Biochemist: The target is Immunity protein 51 from Delftia: MKNMLLVSKTCDAGKIQSSPLPVGCFVVTGKGKDPGFNLAITRLLEIGCEFFATWGDYSGAEEIIDDLILDAGDMDSVTISLNESLEDAVEFFAHGAFPGLNCVRFVLLICQDAPESLMLKAISLFEKELNL

The starting minibinder is: LEDLKAEARRRAARILDARLGRYPELREHLFQRFEVFLGWIESFALERFKGERERRERFLVYAGEELDKLERMADKVRERAEAAEAAA

In silico complex, binder last:
Amino acid sequence: MKNMLLVSKTCDAGKIQSSPLPVGCFVVTGKGKDPGFNLAITRLLEIGCEFFATWGDYSGAEEIIDDLILDAGDMDSVTISLNESLEDAVEFFAHGAFPGLNCVRFVLLICQDAPESLMLKAISLFEKELNL
Amino acid sequence: LEDLKAEARRRAARILDARLGRYPELREHLFQRFEVFLGWIESFALERFKGERERRERFLVYAGEELDKLERMADKVRERAEAAEAAA
């Protein structure tokens, strides 16, 4: 089996189904707090997401995810805030989140106010790094 | 790079001892999370940079950011543990 990429906006995250594969989530934030963000992250924690990365203009996103991890009692899920270029951040996450694994379900989570051009760029970058 | 990793570990231990000394299982759990991040930084982030000088500079940036987060997380974990004891 090979790596999988699922693209979801925060408003659609409730539809993400469970996976027997390890799950990692790369979040592209917009300018402010997304009203659907907490529910989306909670859903990802419910399906067993083990690693979250945040990238974008909203600096509070990582702290919110950490709070939700503590609320869920799941101290094993980890977060990181990536402040590099989107290219470097995707490269870090695609290759570094699950070292030694080549069969991971990556969720690209797009906050509603993130520009569509960033969503399309992130998709292209993940497809390149995951050889899809 | 081993010298920078050792310094980062010492700083993480000081942060966690100061904040979670009363909760050794939580302290050890957060230290292991920090070790995971150090491995992540070394194995993947640093292999993408050219010379040793740039690798060391990037390591210091990533490790510094993670130490700041560890401090905030340790405070939150301590507060939650204390609240749970008070409620029991």

Structural biologist: Every structure and effect on binding here is computed, judged from a predicted interface rather than measured.

Biochemist: What does K76R do in the binder's third helix?

Structural biologist: Predicted affinity holds steady. Lysine forms salt bridges with target E63 and D67 and rests against L70. Arginine keeps only the D67 bridge, apparently at little cost. The starting design remains the current lead.

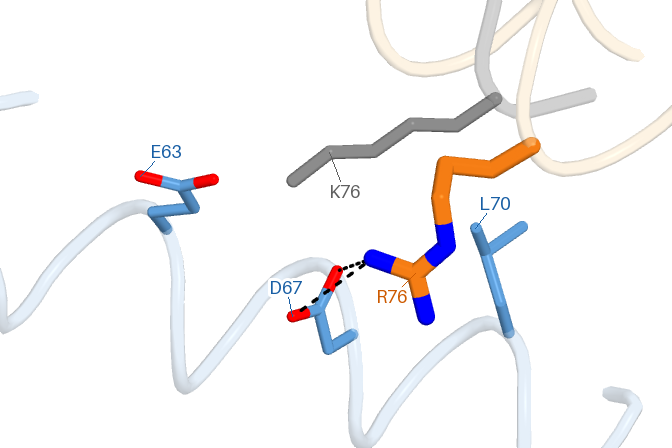
K76R, with the old side chain gray, the new orange, and target E63, D67 and L70 blue. Dashes in these pictures mark polar contacts in a single prediction; the text counts only contacts that most of the models share.

Biochemist: And W40Q, in the second helix?

Structural biologist: It is expected neither to help nor to hurt, so tryptophan stays. The ring lies against target F51, I80, F92, F93, G96 and A97. Glutamine touches F51, A97 and P99, and the backbone hydrogen bond moves from G96 to A97. The bulk seems dispensable.

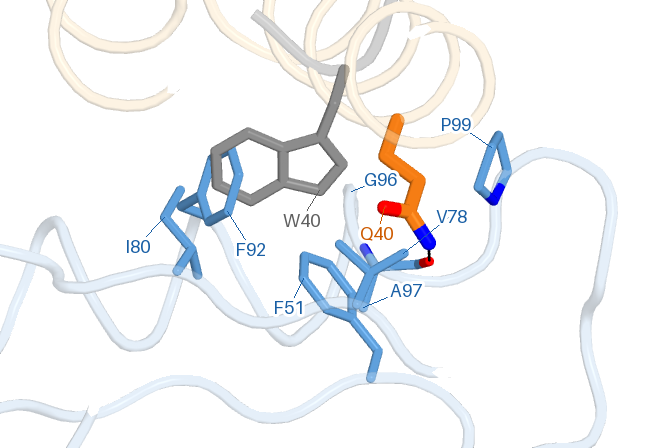
W40Q among target F51, I80, F92, G96, A97 and P99.

Biochemist: What about F37Q in helix two with M73F in helix three?

Structural biologist: Predicted affinity rises, and this mutant becomes the current lead. Q37 keeps contact with target V78 but trades packing against T79 and I80 for a hydrogen bond to T79's backbone. F73 retains target D66 and L70 and adds M75, a nonpolar partner suited to its ring. Either mutation could be responsible.

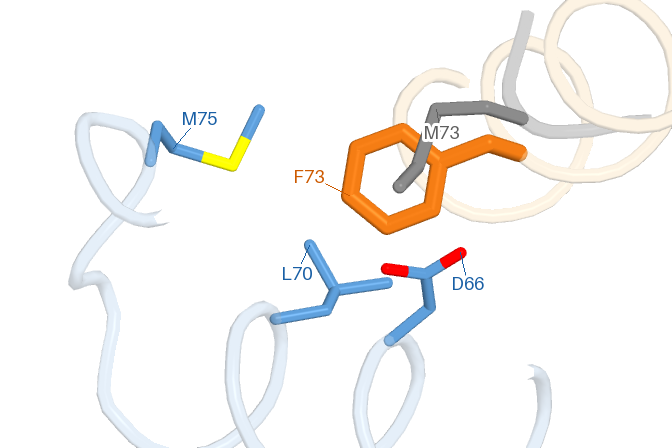
M73F beside target D66, L70 and M75.

Biochemist: How does R33S fare in helix two?

Structural biologist: It is a far poorer predicted binder. Arginine pairs with target D66, hydrogen-bonds to S77's backbone and leans on V78. With serine, the binder cannot be placed reliably, probably because a short, neutral side chain cannot span those partners.

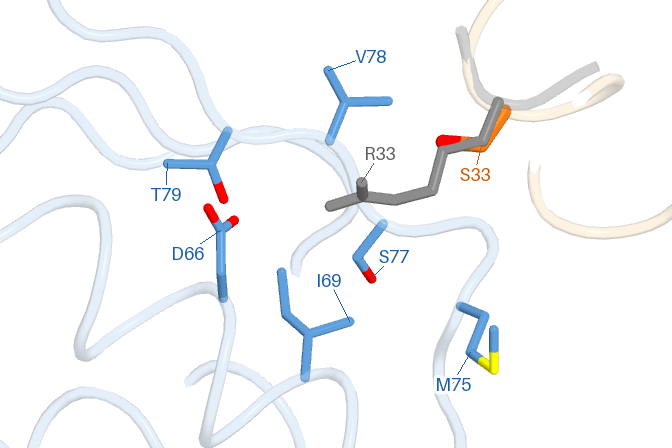
R33S with target D66, S77 and V78.

Biochemist: And E65D, in helix three?

Structural biologist: Predicted binding is essentially unchanged. Glutamate only grazes target N83, so the shorter aspartate, with no lasting contact, seems to have little to lose. The current lead stands.

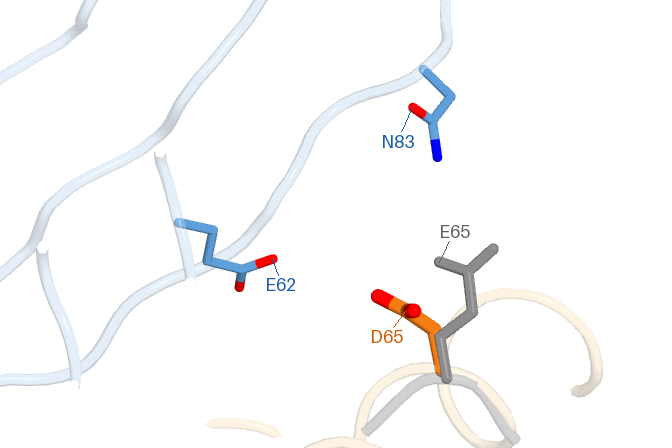
E65D near target E62 and N83.

Biochemist: What happens with L30K and R48M, both in helix two?

Structural biologist: The pair is expected to hurt. Leucine sits against target M75, which lysine merely brushes. M48 touches target D88 and E91 but cannot keep arginine's salt bridge to D88. Binder R33 also loses its bridge to target D66. Lost packing or lost charge pairing could explain it.

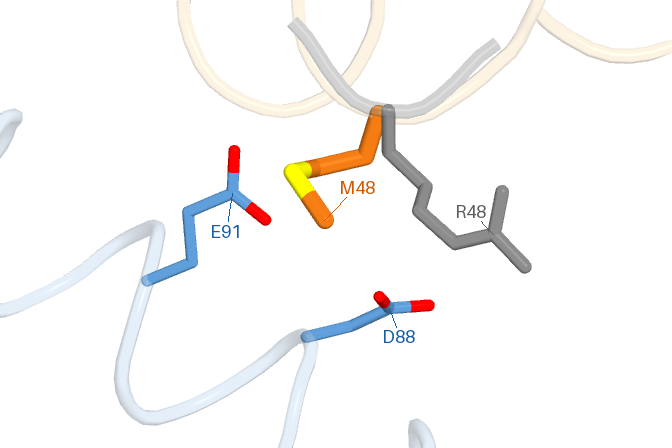
R48M beside target D88 and E91.

Biochemist: And Y62S with V77M, along helix three?

Structural biologist: Predicted affinity falls. Serine loses tyrosine's hydrogen bonds to target E84 and the N83 backbone, while M77 meets target L70 and M75 as valine does. That points toward the missing tyrosine, though neither mutation is tested alone.

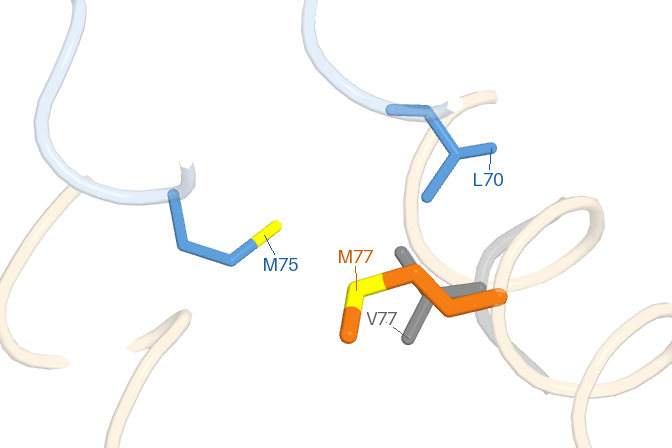
V77M with target L70 and M75.

Biochemist: What about R48P with R80L?

Structural biologist: This mutant is predicted to bind more weakly. The salt bridges from R48 to target D88 and from R80, in helix three, to target D71 disappear, and neither replacement engages the target. Proline may also distort helix two.

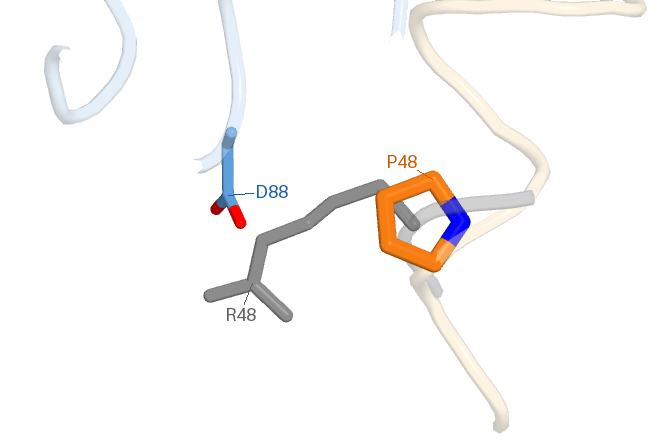
R48P near target D88.

Biochemist: How about E66W and V77P, in helix three?

Structural biologist: Together they make a poorer predicted binder. Tryptophan removes a negative charge near target E62 but only skims T79. Proline gives up valine's contacts with target L70 and M75 and, lacking a backbone amide hydrogen, may disrupt the helix. Their separate effects are unknown.

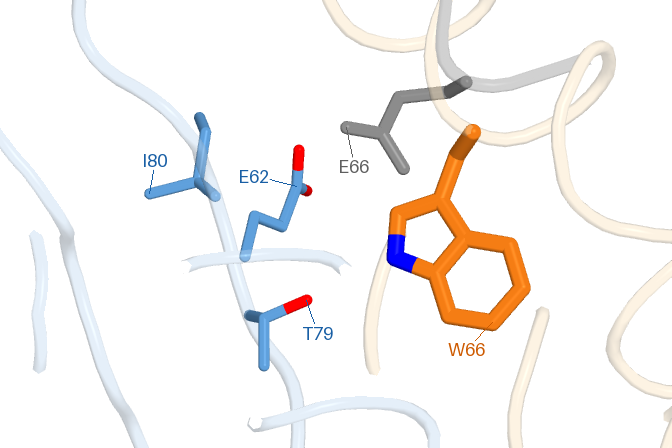
E66W beside target E62, T79 and I80.

Biochemist: And R80A alone?

Structural biologist: Predicted affinity stays level, so the current lead is kept. Alanine loses the contact with target L70 and the bridge to D71, while binder R48 gains a bridge to target E91. This tolerance hints that proline is the larger problem in the R48P and R80L pair.

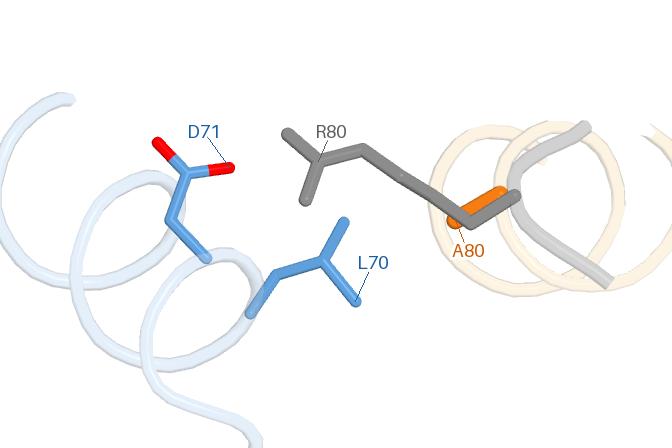
R80A with target L70 and D71.

Biochemist: What do S43G and F73K do together?

Structural biologist: They are expected to hurt. Phenylalanine covers target D66, L70 and M75, whereas lysine scarcely reaches D66, and its charge probably suits that partly oily patch poorly. Binder position 43 has no stable contact either way, though glycine could loosen helix two.

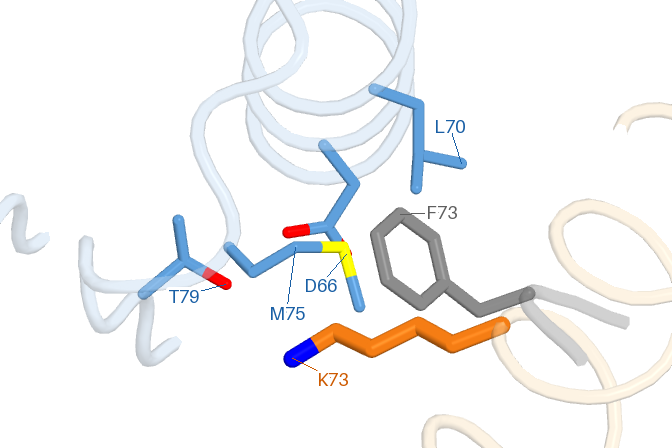
F73K beside target D66, L70 and M75.

Biochemist: And R33V with E66K?

Structural biologist: Predicted affinity falls sharply, and no dependable bound arrangement emerges. Lysine might in principle complement target E62, but valine cannot reproduce arginine's polar links to target D66 and S77. Given R33S, losing arginine is the likelier cause.

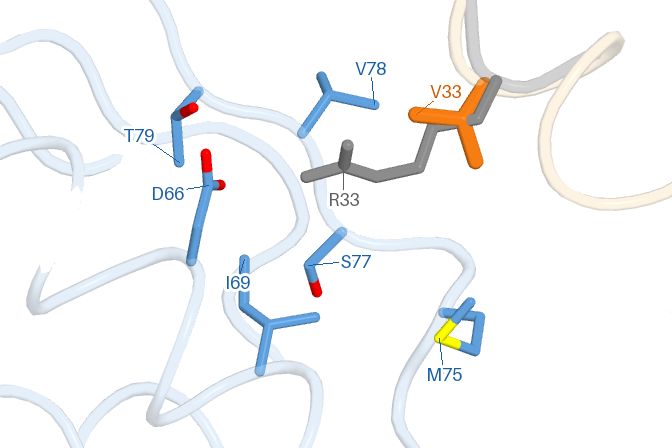
R33V, laid onto the earlier design's pose, with target D66, S77 and V78.

Biochemist: What about F44Y, in helix two, with E65R?

Structural biologist: Predicted binding is much the same, and neither is kept. The ring stays on target F92 and exchanges E84 for E91. R65 hydrogen-bonds to target N83 and pairs with E84, while binder Y62 loses its bond to target N83. The gains and losses may cancel.

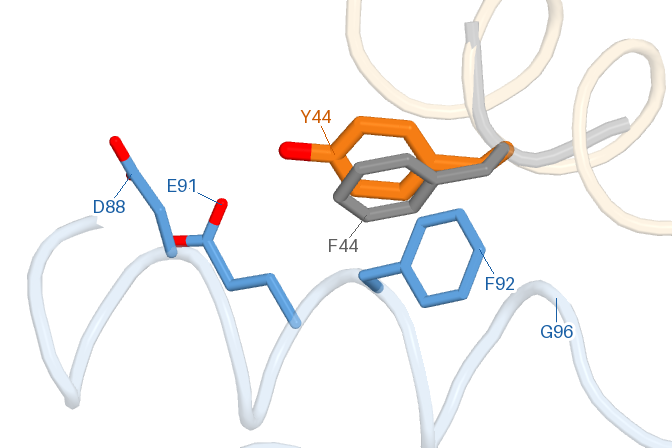
F44Y, with the old binder laid onto the new pose, near target E91 and F92.

Biochemist: And F49K, in a binder loop, with E66L?

Structural biologist: No real change in affinity is predicted, so the current lead stays. F49 only brushes target E84, and neither new residue settles against the target. Removing the like charge near target E62 brings no evident benefit in this pair.

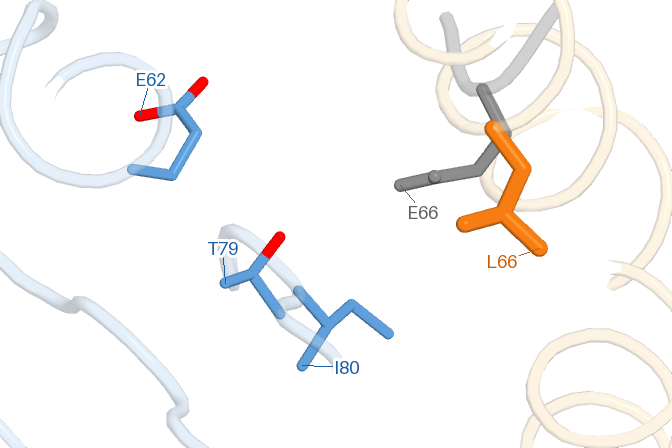
E66L near target E62, T79 and I80.

Biochemist: How does R33K with R80Y fare?

Structural biologist: It is predicted to bind more weakly. Lysine keeps the bond to target S77's backbone and touches M75, but loses D66 and V78. Y80 keeps target L70 and hydrogen-bonds to D71. Since binder position 80 tolerates alanine, I suspect position 33 needs arginine's reach and forked tip as well as its charge.

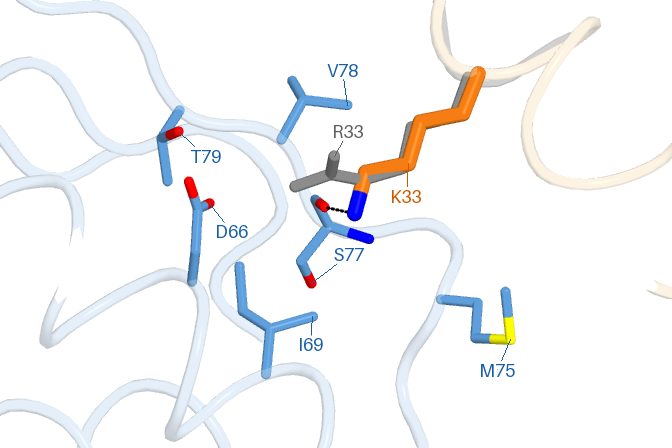
R33K with target D66, M75, S77 and V78.

Biochemist: What about Y23F, in a binder loop, with W40Q?

Structural biologist: This is a far better predicted binder and becomes the current lead. Q40 replaces tryptophan's packing against target F51, F92 and A97 with a hydrogen bond to A97's backbone and contact with P99. Binder I41 now meets target F92, while binder position 23 has no consistent contact before or after. W40Q alone is neutral in the starting design, so Y23F or the mutations already kept may matter. The contacts don't explain so large a gain.

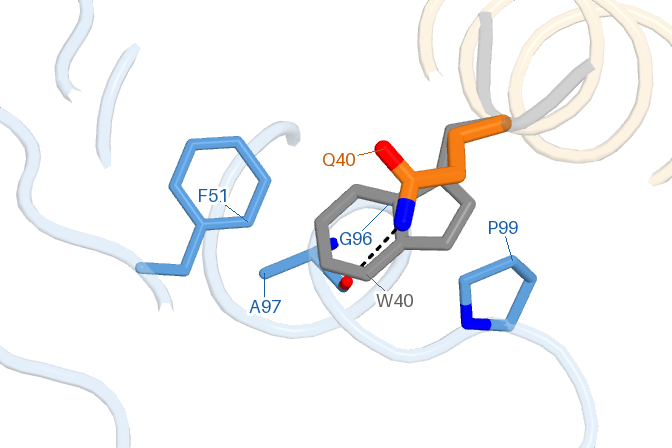
W40Q, with the old binder laid onto the new pose, among target F51, G96, A97 and P99.

Biochemist: And K69S, in helix three?

Structural biologist: Predicted affinity rises greatly, making this the current lead. Lysine lies against target E62, pairs with D66 and hydrogen-bonds to T79's backbone. Serine keeps the T79 bond and forms one with E62, while binder F73 gains target I69. The smaller side chain may let the helix seat more snugly.

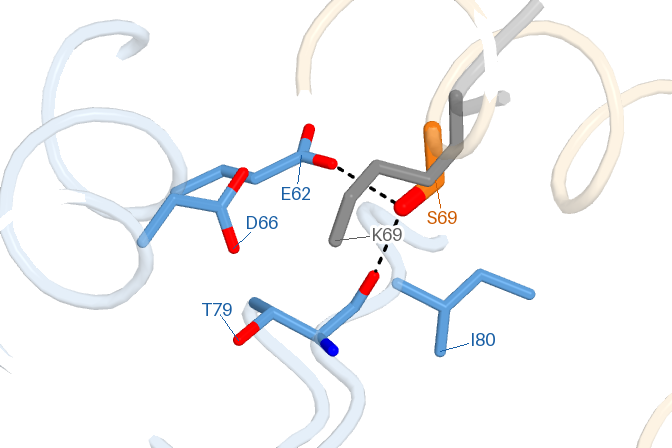
K69S beside target E62, D66, T79 and I80.

Biochemist: Which design is best overall?

Structural biologist: The one carrying Y23F, F37Q, W40Q, K69S and M73F. Its interface is modelled with confidence, and it is predicted to bind far more tightly than the start: LEDLKAEARRRAARILDARLGRFPELREHLFQRFEVQLGQIESFALERFKGERERRERFLVYAGEELDSLERFADKVRERAEAAEAAA

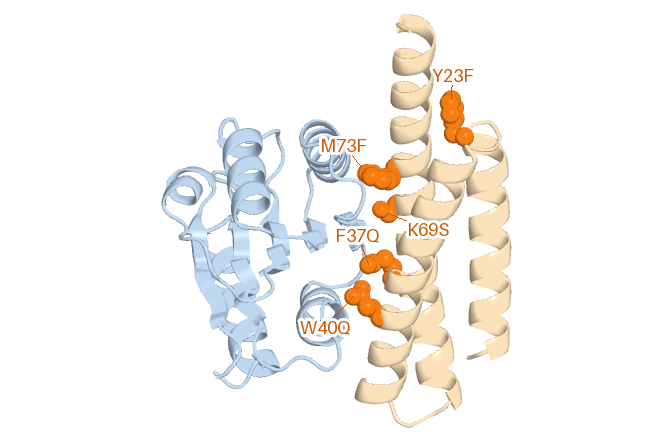
The final complex, with the target pale blue, the binder pale orange and side chains that differ from the start as orange spheres.

Biochemist: So what does this target want from a binder?

Structural biologist: On helix two, the predictions favor arginine at 33, reaching target V78 and the backbone of M75 and S77. They also favor glutamines at 37 and 40, though each gains only alongside another mutation. An aromatic ring at 44 meets target F92, and arginine at 48 finds acidic partners.

On helix three, they favor a small hydrogen-bonding serine at 69, between target E62 and T79. Paired mutations suggest keeping tyrosine at 62, near target E84, and nonpolar phenylalanine and valine at 73 and 77, over the target's I69, L70 and M75 patch. Binder positions 65, 76 and 80 tolerate some change.

The predictions argue most strongly against replacing binder R33 and, less certainly, against prolines in the contacting helices or lysine at binder positions 30 and 73.